An arginine on one of the target's helices, flanked by a proline and a run of hydrophobic side chains, was the most distinctive residue of this binding site. The target was an acyl carrier-related protein from a Clostridium peptide maturation system, and the binder was a 68-residue minibinder. Every structure and outcome described here came from computation, not measurement.

Target sequence: MEAILEKTLDKQQVLDKLSEVIERRFNFSVKEISPSWENELILGSKFGFTPRELIYLFFEVQKEFNLRIPQEHILDGSFKTLAGIADSILQVYESEN

Starting binder: SKMTFEEVLEMLDKLIEAVENGEISADEGEKILEKIIKKGKKSLKNDEEGKEKLKVAYLLVLTAIYNQ

Backbone model:
């Protein structure tokens, strides 16, 4: 039983893990595409993911963070950028704790 | 003929490219998306994991069509 007082997972920690997952699973160095890589459109020209890769990323996020992303977070456009994905992860994490 | 999930993904990639290039409108893209997903659902009717993936794919592509 884990009784550590962990207040919240912060957004930068989530973003760092997302960039690590993307580099490991998609062989893509996301932090090098732009100074504001977290706000680049995933389907945009700099990021360059295809819809297939975005769909795989969705499931990889659920696996790597051990959570389920509600469909509302897809519909609100959270999965357009890594910053939006990080917000979605934080919201789910906080609602489950 | 039956479509695999990978064939659905290939069609979705082409659909987004066509919308982004201005070859079709967002409204036309949404209608084509619905046809692709409907055909995929029929082909994967006995594959619950595949049907869940189709639902996620539908939602992700739909939001991509209408927004950047």
């Amino acid at each position: 039983m884990e009784a550590i007082l962990e207040k919240t997972l912060d957004k930068q920690q989530v973003l760092d893990k997302l960039s690590e997952v993307i580099e490991r699973r998609f062989n893509f160095s996301v932090k090098e595409i732009s100074p504001s890589w977290e706000n680049e459109l995933i389907l945009g020209s700099k990021f360059g993911f295809t819809p297939r890769e975005l769909i795989y990323l969705f499931f990889e996020v659920q696996k790597e963070f051990n959570l389920r992303i509600p469909q509302e977070h897809i519909l609100d456009g959270s999965f357009k950028t890594l910053a939006g994905i990080a917000d979605s992860i934080l919201q789910v994490y906080e609602s489950e704790n | 003929s039956k479509m695999t999930f990978e064939e659905v993904l290939e069609m979705l990639d082409k659909l987004i490219e066509a919308v982004e290039n201005g070859e079709i409108s967002a409204d036309e893209g949404e209608k084509i998306l619905e046809k692709i997903i409907k055909k995929g659902k029929k082909s994967l009717k006995n594959d619950e994991e595949g049907k869940e993936k189709l639902k996620v794919a539908y939602l992700l592509v739909l939001t991509a069509i209408y927004n950047q």

In the starting model, the binder's first helix lay against that arginine, Arg52, and the target's nearby Pro51 and Tyr56. Its third helix covered a hydrophobic patch formed by the target's Leu54, Ile55, Phe58, Phe59, Ile74, Leu75 and Phe79. Each candidate carried substitutions in the binder and was compared with the best design so far.

## Candidate 1

The first candidate combined Leu9Ala, Glu52Leu and Val61Thr. Leu9 had rested on the target's Arg52 and Tyr56, Glu52 had formed a salt bridge with its Arg68, and Val61 had grazed its Pro51. The combination was predicted to weaken binding greatly. No reliable bound arrangement emerged, so the cause could not be traced.

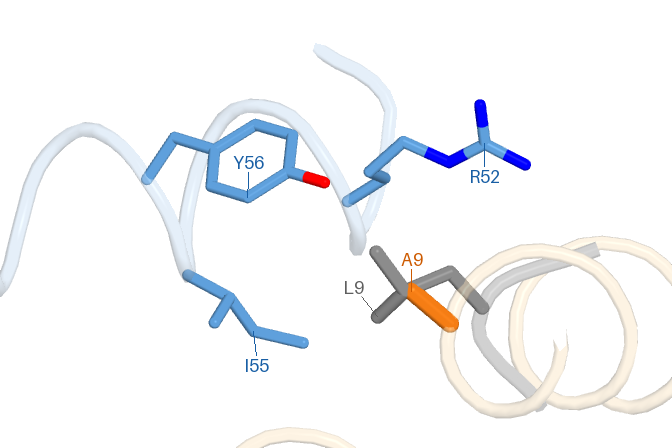
Leu9Ala beside the target's Arg52, Ile55 and Tyr56, with the old side chain gray, the new one orange and the target's residues blue. Throughout, dashed lines are the polar contacts of just the one model drawn; the text follows the consensus of the predictions, so the two can differ.

## Candidate 2

Next came Lys55His and Ala64Arg. Lys55 had leaned on the target's Gln71, while Ala64 had just reached its Leu43. This pair was computed to be highly unfavorable, and the model could not place the binder with confidence. A long, charged arginine may have fitted poorly where alanine faced a leucine.

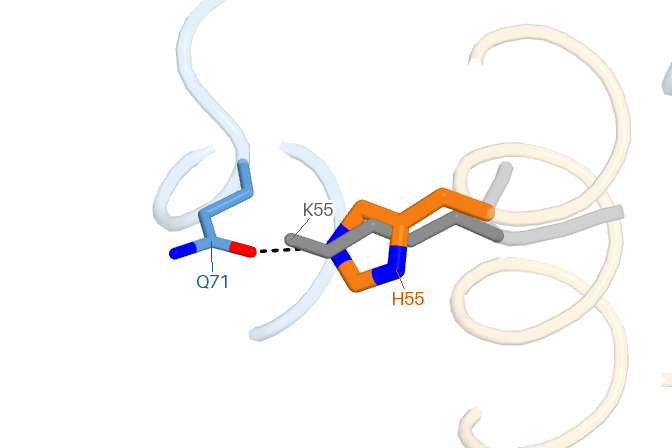
Lys55His near the target's Gln71.

## Candidate 3

Leu9Ala returned with Asp13Gln. Both original residues had touched the target's Arg52, Asp13 through a salt bridge and a hydrogen bond to its backbone. Binding was predicted to weaken sharply. Ala9 still reached Arg52 but lost the target's Tyr56, and Gln13 merely lay against its Thr50 and Pro51. New contacts from the binder's Phe5 and Glu52 apparently could not repay these losses.

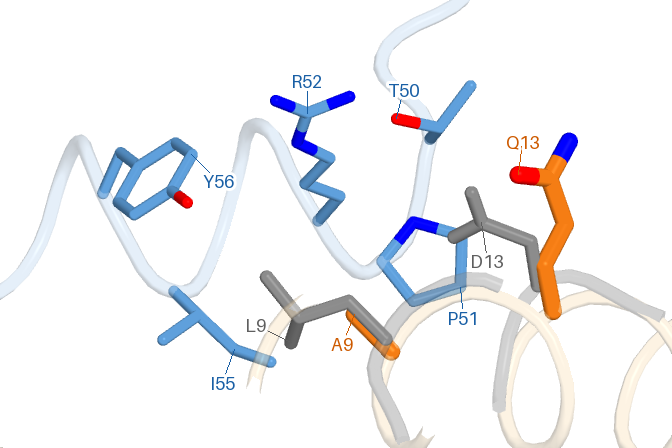
Asp13Gln and Leu9Ala with the target's Thr50, Pro51, Arg52, Ile55 and Tyr56.

## Candidate 4

Asp13Tyr replaced the same partner of the target's Arg52, while Gln68Asp changed the binder's last residue, which had no lasting target contact. Together they were predicted to impair binding severely. The complex had no dependable geometry. Exchanging a compact acid for a bulky, neutral ring seemed the likelier cause.

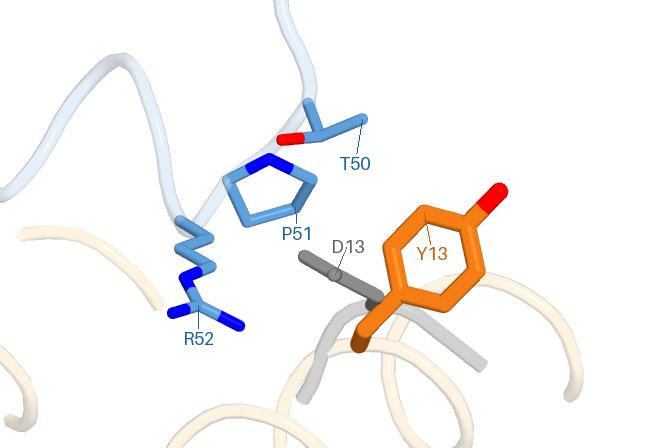
Asp13Tyr near the target's Thr50, Pro51 and Arg52.

## Candidate 5

This candidate carried Leu9Phe, Glu10Asp and Thr63Gln. Leu9 had lain against the target's Arg52 and Tyr56, Glu10 had brushed Arg52, and Thr63 had rested on the target's Leu75. The set was computed to be strongly unfavorable.

Each new residue found partners on the target: Phe9 contacted Arg52, Ile55 and Tyr56, Asp10 formed a salt bridge with Arg52, and Gln63 hydrogen-bonded to the Ile74 backbone. However, the binder's Asp13 lost its backbone hydrogen bond, and its Leu59 and Leu60 lost the target's Leu75 and Phe79, respectively. The larger side chains may have shifted the helices.

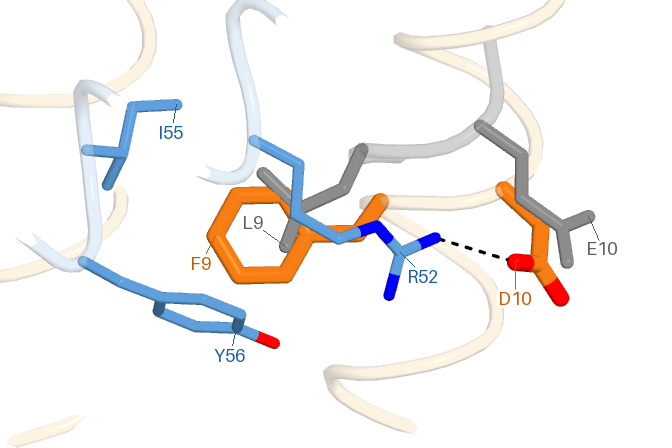
Leu9Phe and Glu10Asp beside the target's Arg52, Ile55 and Tyr56.

## Candidate 6

Val56Pro and Leu59Asp both lay in the third helix. Val56 had sat against the target's Phe58 and Phe59, and Leu59 against its Gln71, Ile74 and Leu75. The pair was predicted to improve binding and was carried forward.

Pro56 kept both aromatic contacts, and Asp59 kept leucine's neighbors while adding a hydrogen bond to Gln71. The salt bridge from the binder's Glu52 disappeared. Proline often disturbs helices, but its compact ring may have suited the phenylalanines, and aspartate the patch's polar edge. Neither was tested alone.

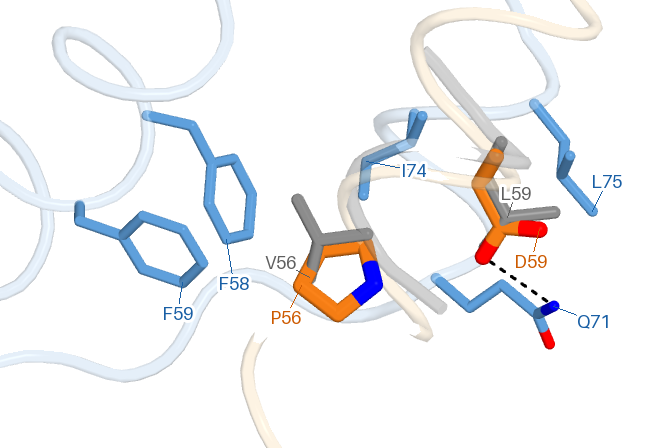
Leu59Asp and Val56Pro with the target's Phe58, Phe59, Gln71, Ile74 and Leu75.

## Candidate 7

Further along that helix came Thr63Val and Asn67Ser. Thr63 had touched the target's Leu75, and Asn67 had both leaned on and hydrogen-bonded to its Lys80. These substitutions were computed to be favorable, giving a new best design so far. Val63 stayed on Leu75, and Ser67 kept the hydrogen bond. Valine has threonine's shape with a methyl in place of the hydroxyl, which plausibly suited a leucine neighbor, though serine may have contributed too.

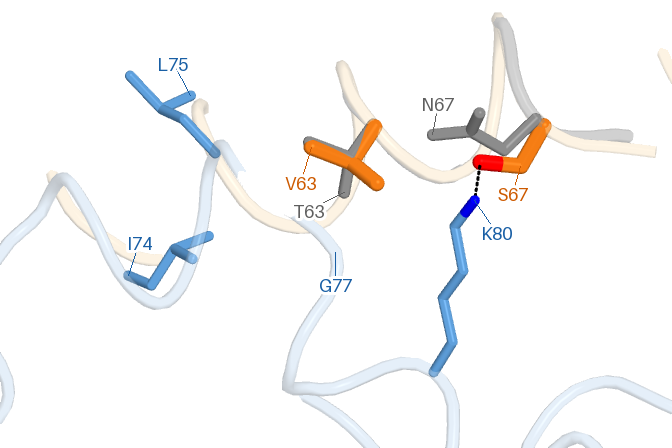
Thr63Val and Asn67Ser near the target's Ile74, Leu75, Gly77 and Lys80.

## Candidate 8

Phe5Trp enlarged a residue with no persistent target contact, and Asp59Glu lengthened the acid bonded to the target's Gln71. The prediction was for weaker binding. Trp5 reached the target's Ile55, and Glu59 retained all of aspartate's contacts, so the contacts did not explain the decline.

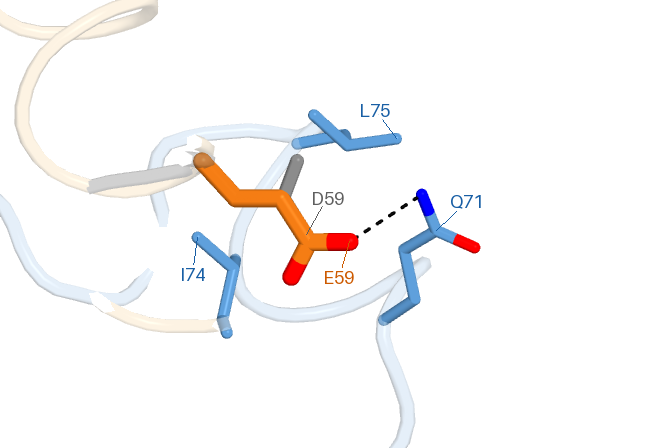
Asp59Glu beside the target's Gln71, Ile74 and Leu75.

## Candidate 9

Glu6Gln, Asp13Ser and Lys53Phe came together. Glu6 had hydrogen-bonded to the target's Tyr56, Asp13 had held its Arg52, and Lys53 had lain on its Phe59. They were predicted to impair binding greatly. Phe53 contacted both Tyr56 and Phe59, but Gln6 only skimmed Arg52, Ser13 just rested on the target's Pro51, and the binder's Leu9 lost the target's Ile55 and Tyr56. Removing acids beside the arginine probably loosened the first helix.

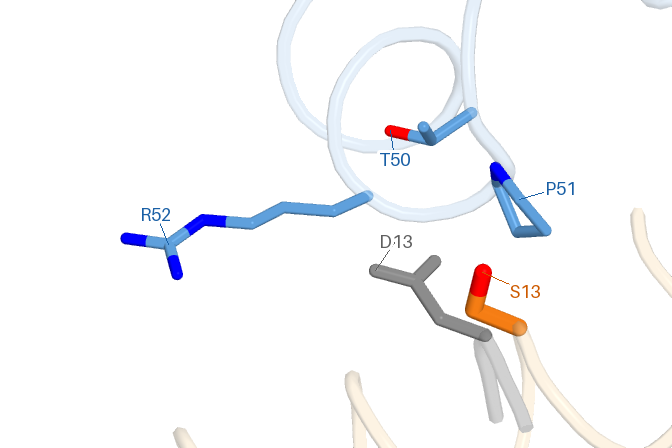
Asp13Ser near the target's Thr50, Pro51 and Arg52.

## Candidate 10

The next substitutions were Ile16Ala, Asp59Met and Leu60Tyr. Ile16 had touched the target's Pro51, Asp59 had bonded to its Gln71, and Leu60 had nestled among its Leu54, Ile55, Phe58, Ile74 and Phe79. The result was computed to be very unfavorable, with no trustworthy placement of the binder. Tyrosine's bulk and hydroxyl may have suited that hydrophobic pocket poorly, though the other changes could also have mattered.

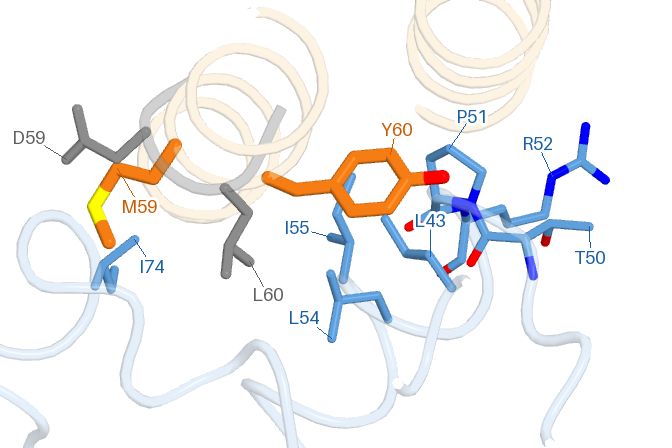
Leu60Tyr and Asp59Met laid onto the earlier design's pose, with target residues including Leu54, Ile55 and Ile74.

## Candidate 11

Glu10Asp, at a position that had grazed the target's Arg52, was paired with Leu60Gln in the hydrophobic pocket. Binding was predicted to weaken substantially. The binder's Asp10 and Glu6 both gained salt bridges with Arg52, but Gln60 lost the target's Phe58 and Phe79. A polar amide in such nonpolar surroundings probably cost more than the bridges supplied.

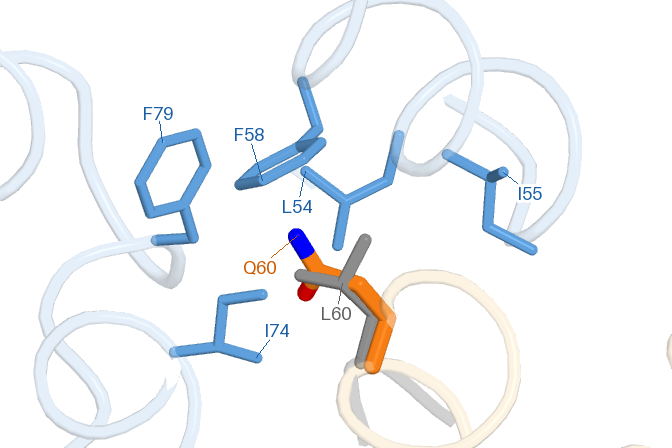
Leu60Gln among the target's Leu54, Ile55, Phe58, Ile74 and Phe79.

## Candidate 12

Glu10Asp appeared again, now with Ile16Glu and Tyr66Arg. Glu10 had been at the fringe of the target's Arg52, Ile16 had rested on its Pro51, and Tyr66 had lacked a regular partner. This combination was predicted to strengthen binding, and all three substitutions were kept.

Asp10 and the binder's Glu6 again formed salt bridges with Arg52, this time with the binder's Leu60 intact. Glu16 remained on Pro51, and Arg66 made no lasting contact. The acids gathered around the arginine offered a likely explanation, although no substitution was isolated.

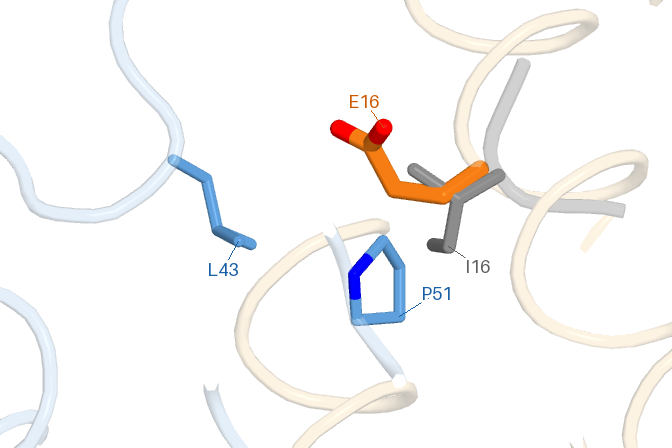
Ile16Glu near the target's Leu43 and Pro51.

## Candidate 13

Glu6Gln, Leu60Tyr and Val63Arg spanned both contacting helices. Glu6 now bonded to the target's Arg52 and Tyr56, Leu60 filled the pocket, and Val63 met the target's Leu75. A large loss of binding was predicted, and no convincing complex formed. Removing a charge while crowding the hydrophobic patch with polar groups offered several possible causes.

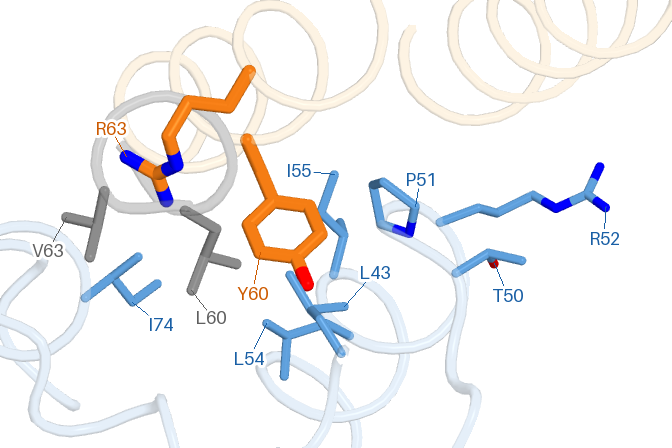
Leu60Tyr and Val63Arg with target residues including Leu54, Ile55 and Ile74.

## Candidate 14

Lys55Glu changed a residue that no longer held a stable target contact, while Leu60Phe replaced the pocket leucine. The pair was computed to be markedly unfavorable. Glu55 remained unengaged, Phe60 reached all of leucine's neighbors, and the binder's Phe5 gained the target's Phe59. Yet the binder's Asp13 and Ser67 lost hydrogen bonds, and its Ala57 left the target's Ile55. The ring may have been too large to let the binder settle.

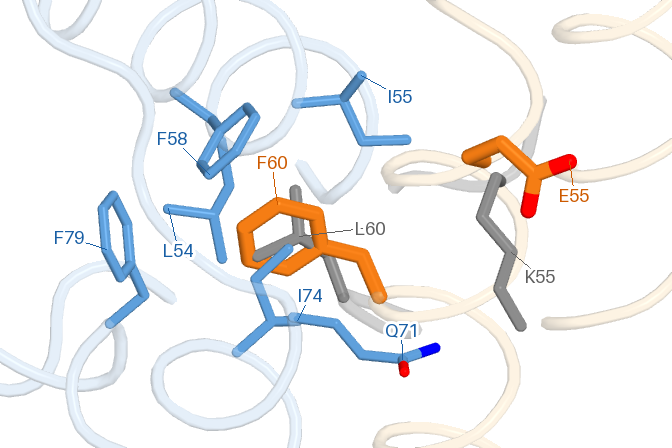
Leu60Phe and Lys55Glu with the target's Leu54, Ile55, Phe58, Gln71, Ile74 and Phe79.

## Candidate 15

Glu16Lys, Lys53Ala and Ala57Leu altered residues that had touched the target's Pro51, Phe59 and Ile55, respectively. They were predicted to impair binding heavily. Those contacts survived, and others appeared, including a hydrogen bond from Lys16 to the target's Leu43 backbone. But the binder's Glu6 and Leu9 both lost the target's Tyr56, and Leu9 also lost Ile55. Extra bulk at binder position 57 or the charge reversal may have displaced the first helix.

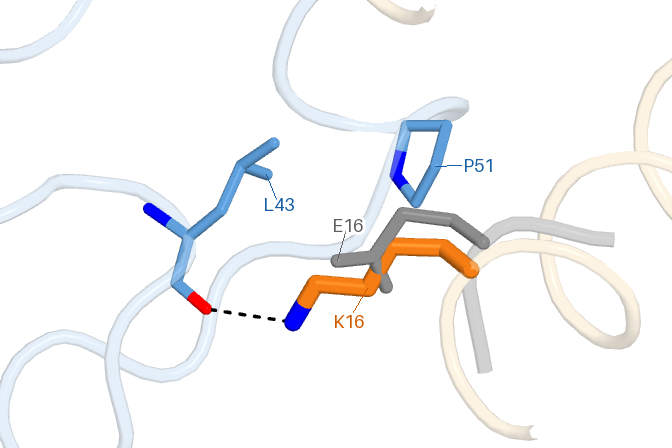
Glu16Lys beside the target's Leu43 and Pro51.

## Candidate 16

Glu6Trp replaced an acid bonded to the target's Arg52 and Tyr56, and Pro56Arg replaced the ring against its Phe58 and Phe59. Much weaker binding was predicted. Arg56 still lay on both phenylalanines, but Trp6 made only glancing contact with its partners. Losing glutamate's salt bridge and hydrogen bonds probably hurt, as may placing a charge on the hydrophobic patch.

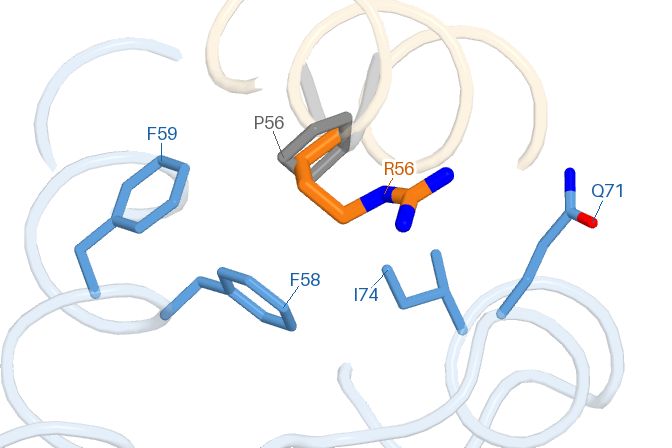
Pro56Arg near the target's Phe58, Phe59, Gln71 and Ile74.

## Candidate 17

Asn46Asp, in a binder loop, accompanied Lys55Gln in the third helix. Neither original residue touched the target consistently. The substitutions were computed to be essentially neutral and were not kept. Asp46 stayed out of contact and Gln55 only brushed the target's Gln71, as might be expected at peripheral positions.

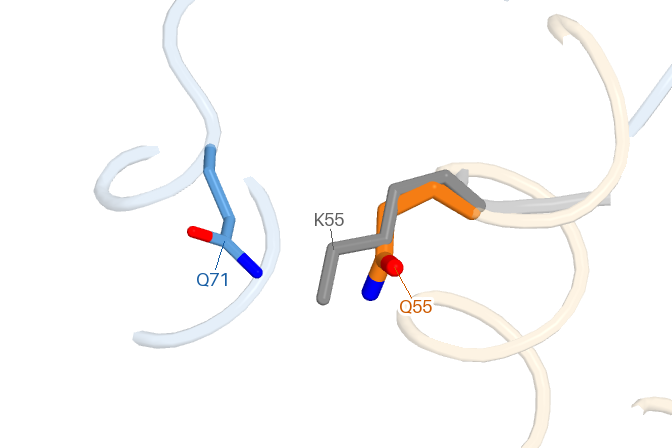
Lys55Gln near the target's Gln71.

## Candidate 18

Asp13Ser was joined by Ser67Gln. Asp13 had held the target's Arg52 by both side chain and backbone, and Ser67 had hydrogen-bonded to its Lys80. The pair was predicted to weaken binding. Ser13 rested on the target's Pro51 and Gln67 on Lys80, without those polar bonds. Simple contact apparently made a poor replacement for them.

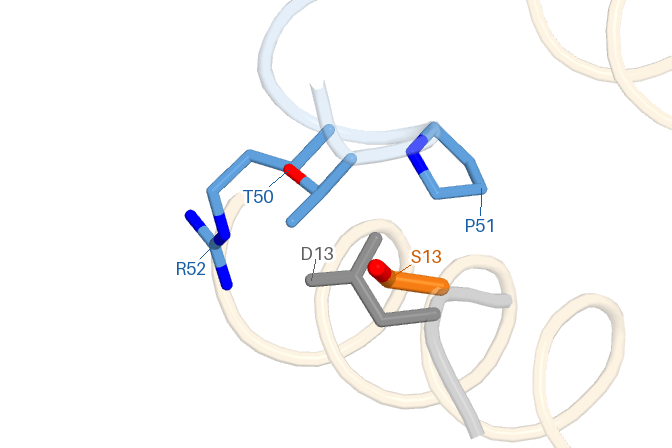
Asp13Ser with the target's Thr50, Pro51 and Arg52.

## The final design and what the target favored

The best design overall was candidate 12, carrying Glu10Asp, Ile16Glu, Val56Pro, Leu59Asp, Thr63Val, Tyr66Arg and Asn67Ser. It was predicted to bind far better than the starting design, with a confidently modelled interface.

Final binder: SKMTFEEVLDMLDKLEEAVENGEISADEGEKILEKIIKKGKKSLKNDEEGKEKLKPAYDLVLVAIRSQ

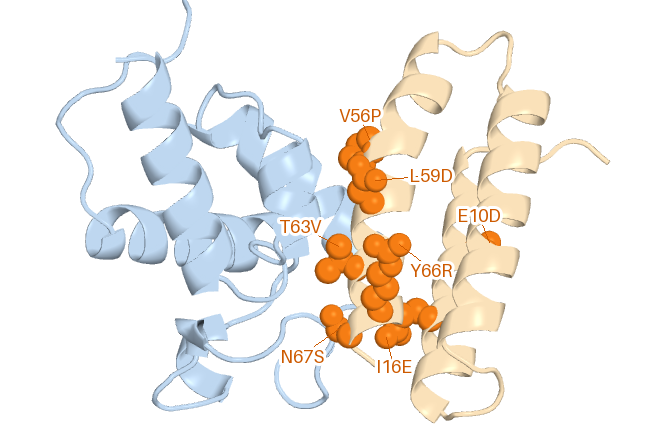
The whole final complex, with the target pale blue, the binder pale orange and the side chains that differ from the start as orange spheres.

On the binder's first helix, the predictions favored acids at positions 6, 10 and 13 around the target's Arg52, with Leu9 lying against the target's Ile55 and Tyr56. Every candidate that replaced Glu6, Leu9 or Asp13 fared worse, although always alongside other substitutions.

On the third helix, they favored leucine at position 60 in the hydrophobic pocket, where candidates carrying glutamine, phenylalanine or tyrosine all fared far worse. Compact neighbors completed the fit, with the binder's Pro56, Ala57 and Val63 meeting the target's phenylalanines, Ile55 and Leu75, respectively. At the edges, short polar residues suited the site: the binder's Asp59 for the target's Gln71, and Ser67 for its Lys80.

The predictions argued against stripping acids from around the arginine, putting bulky or polar groups into the pocket, and gaining new contacts at the expense of established ones.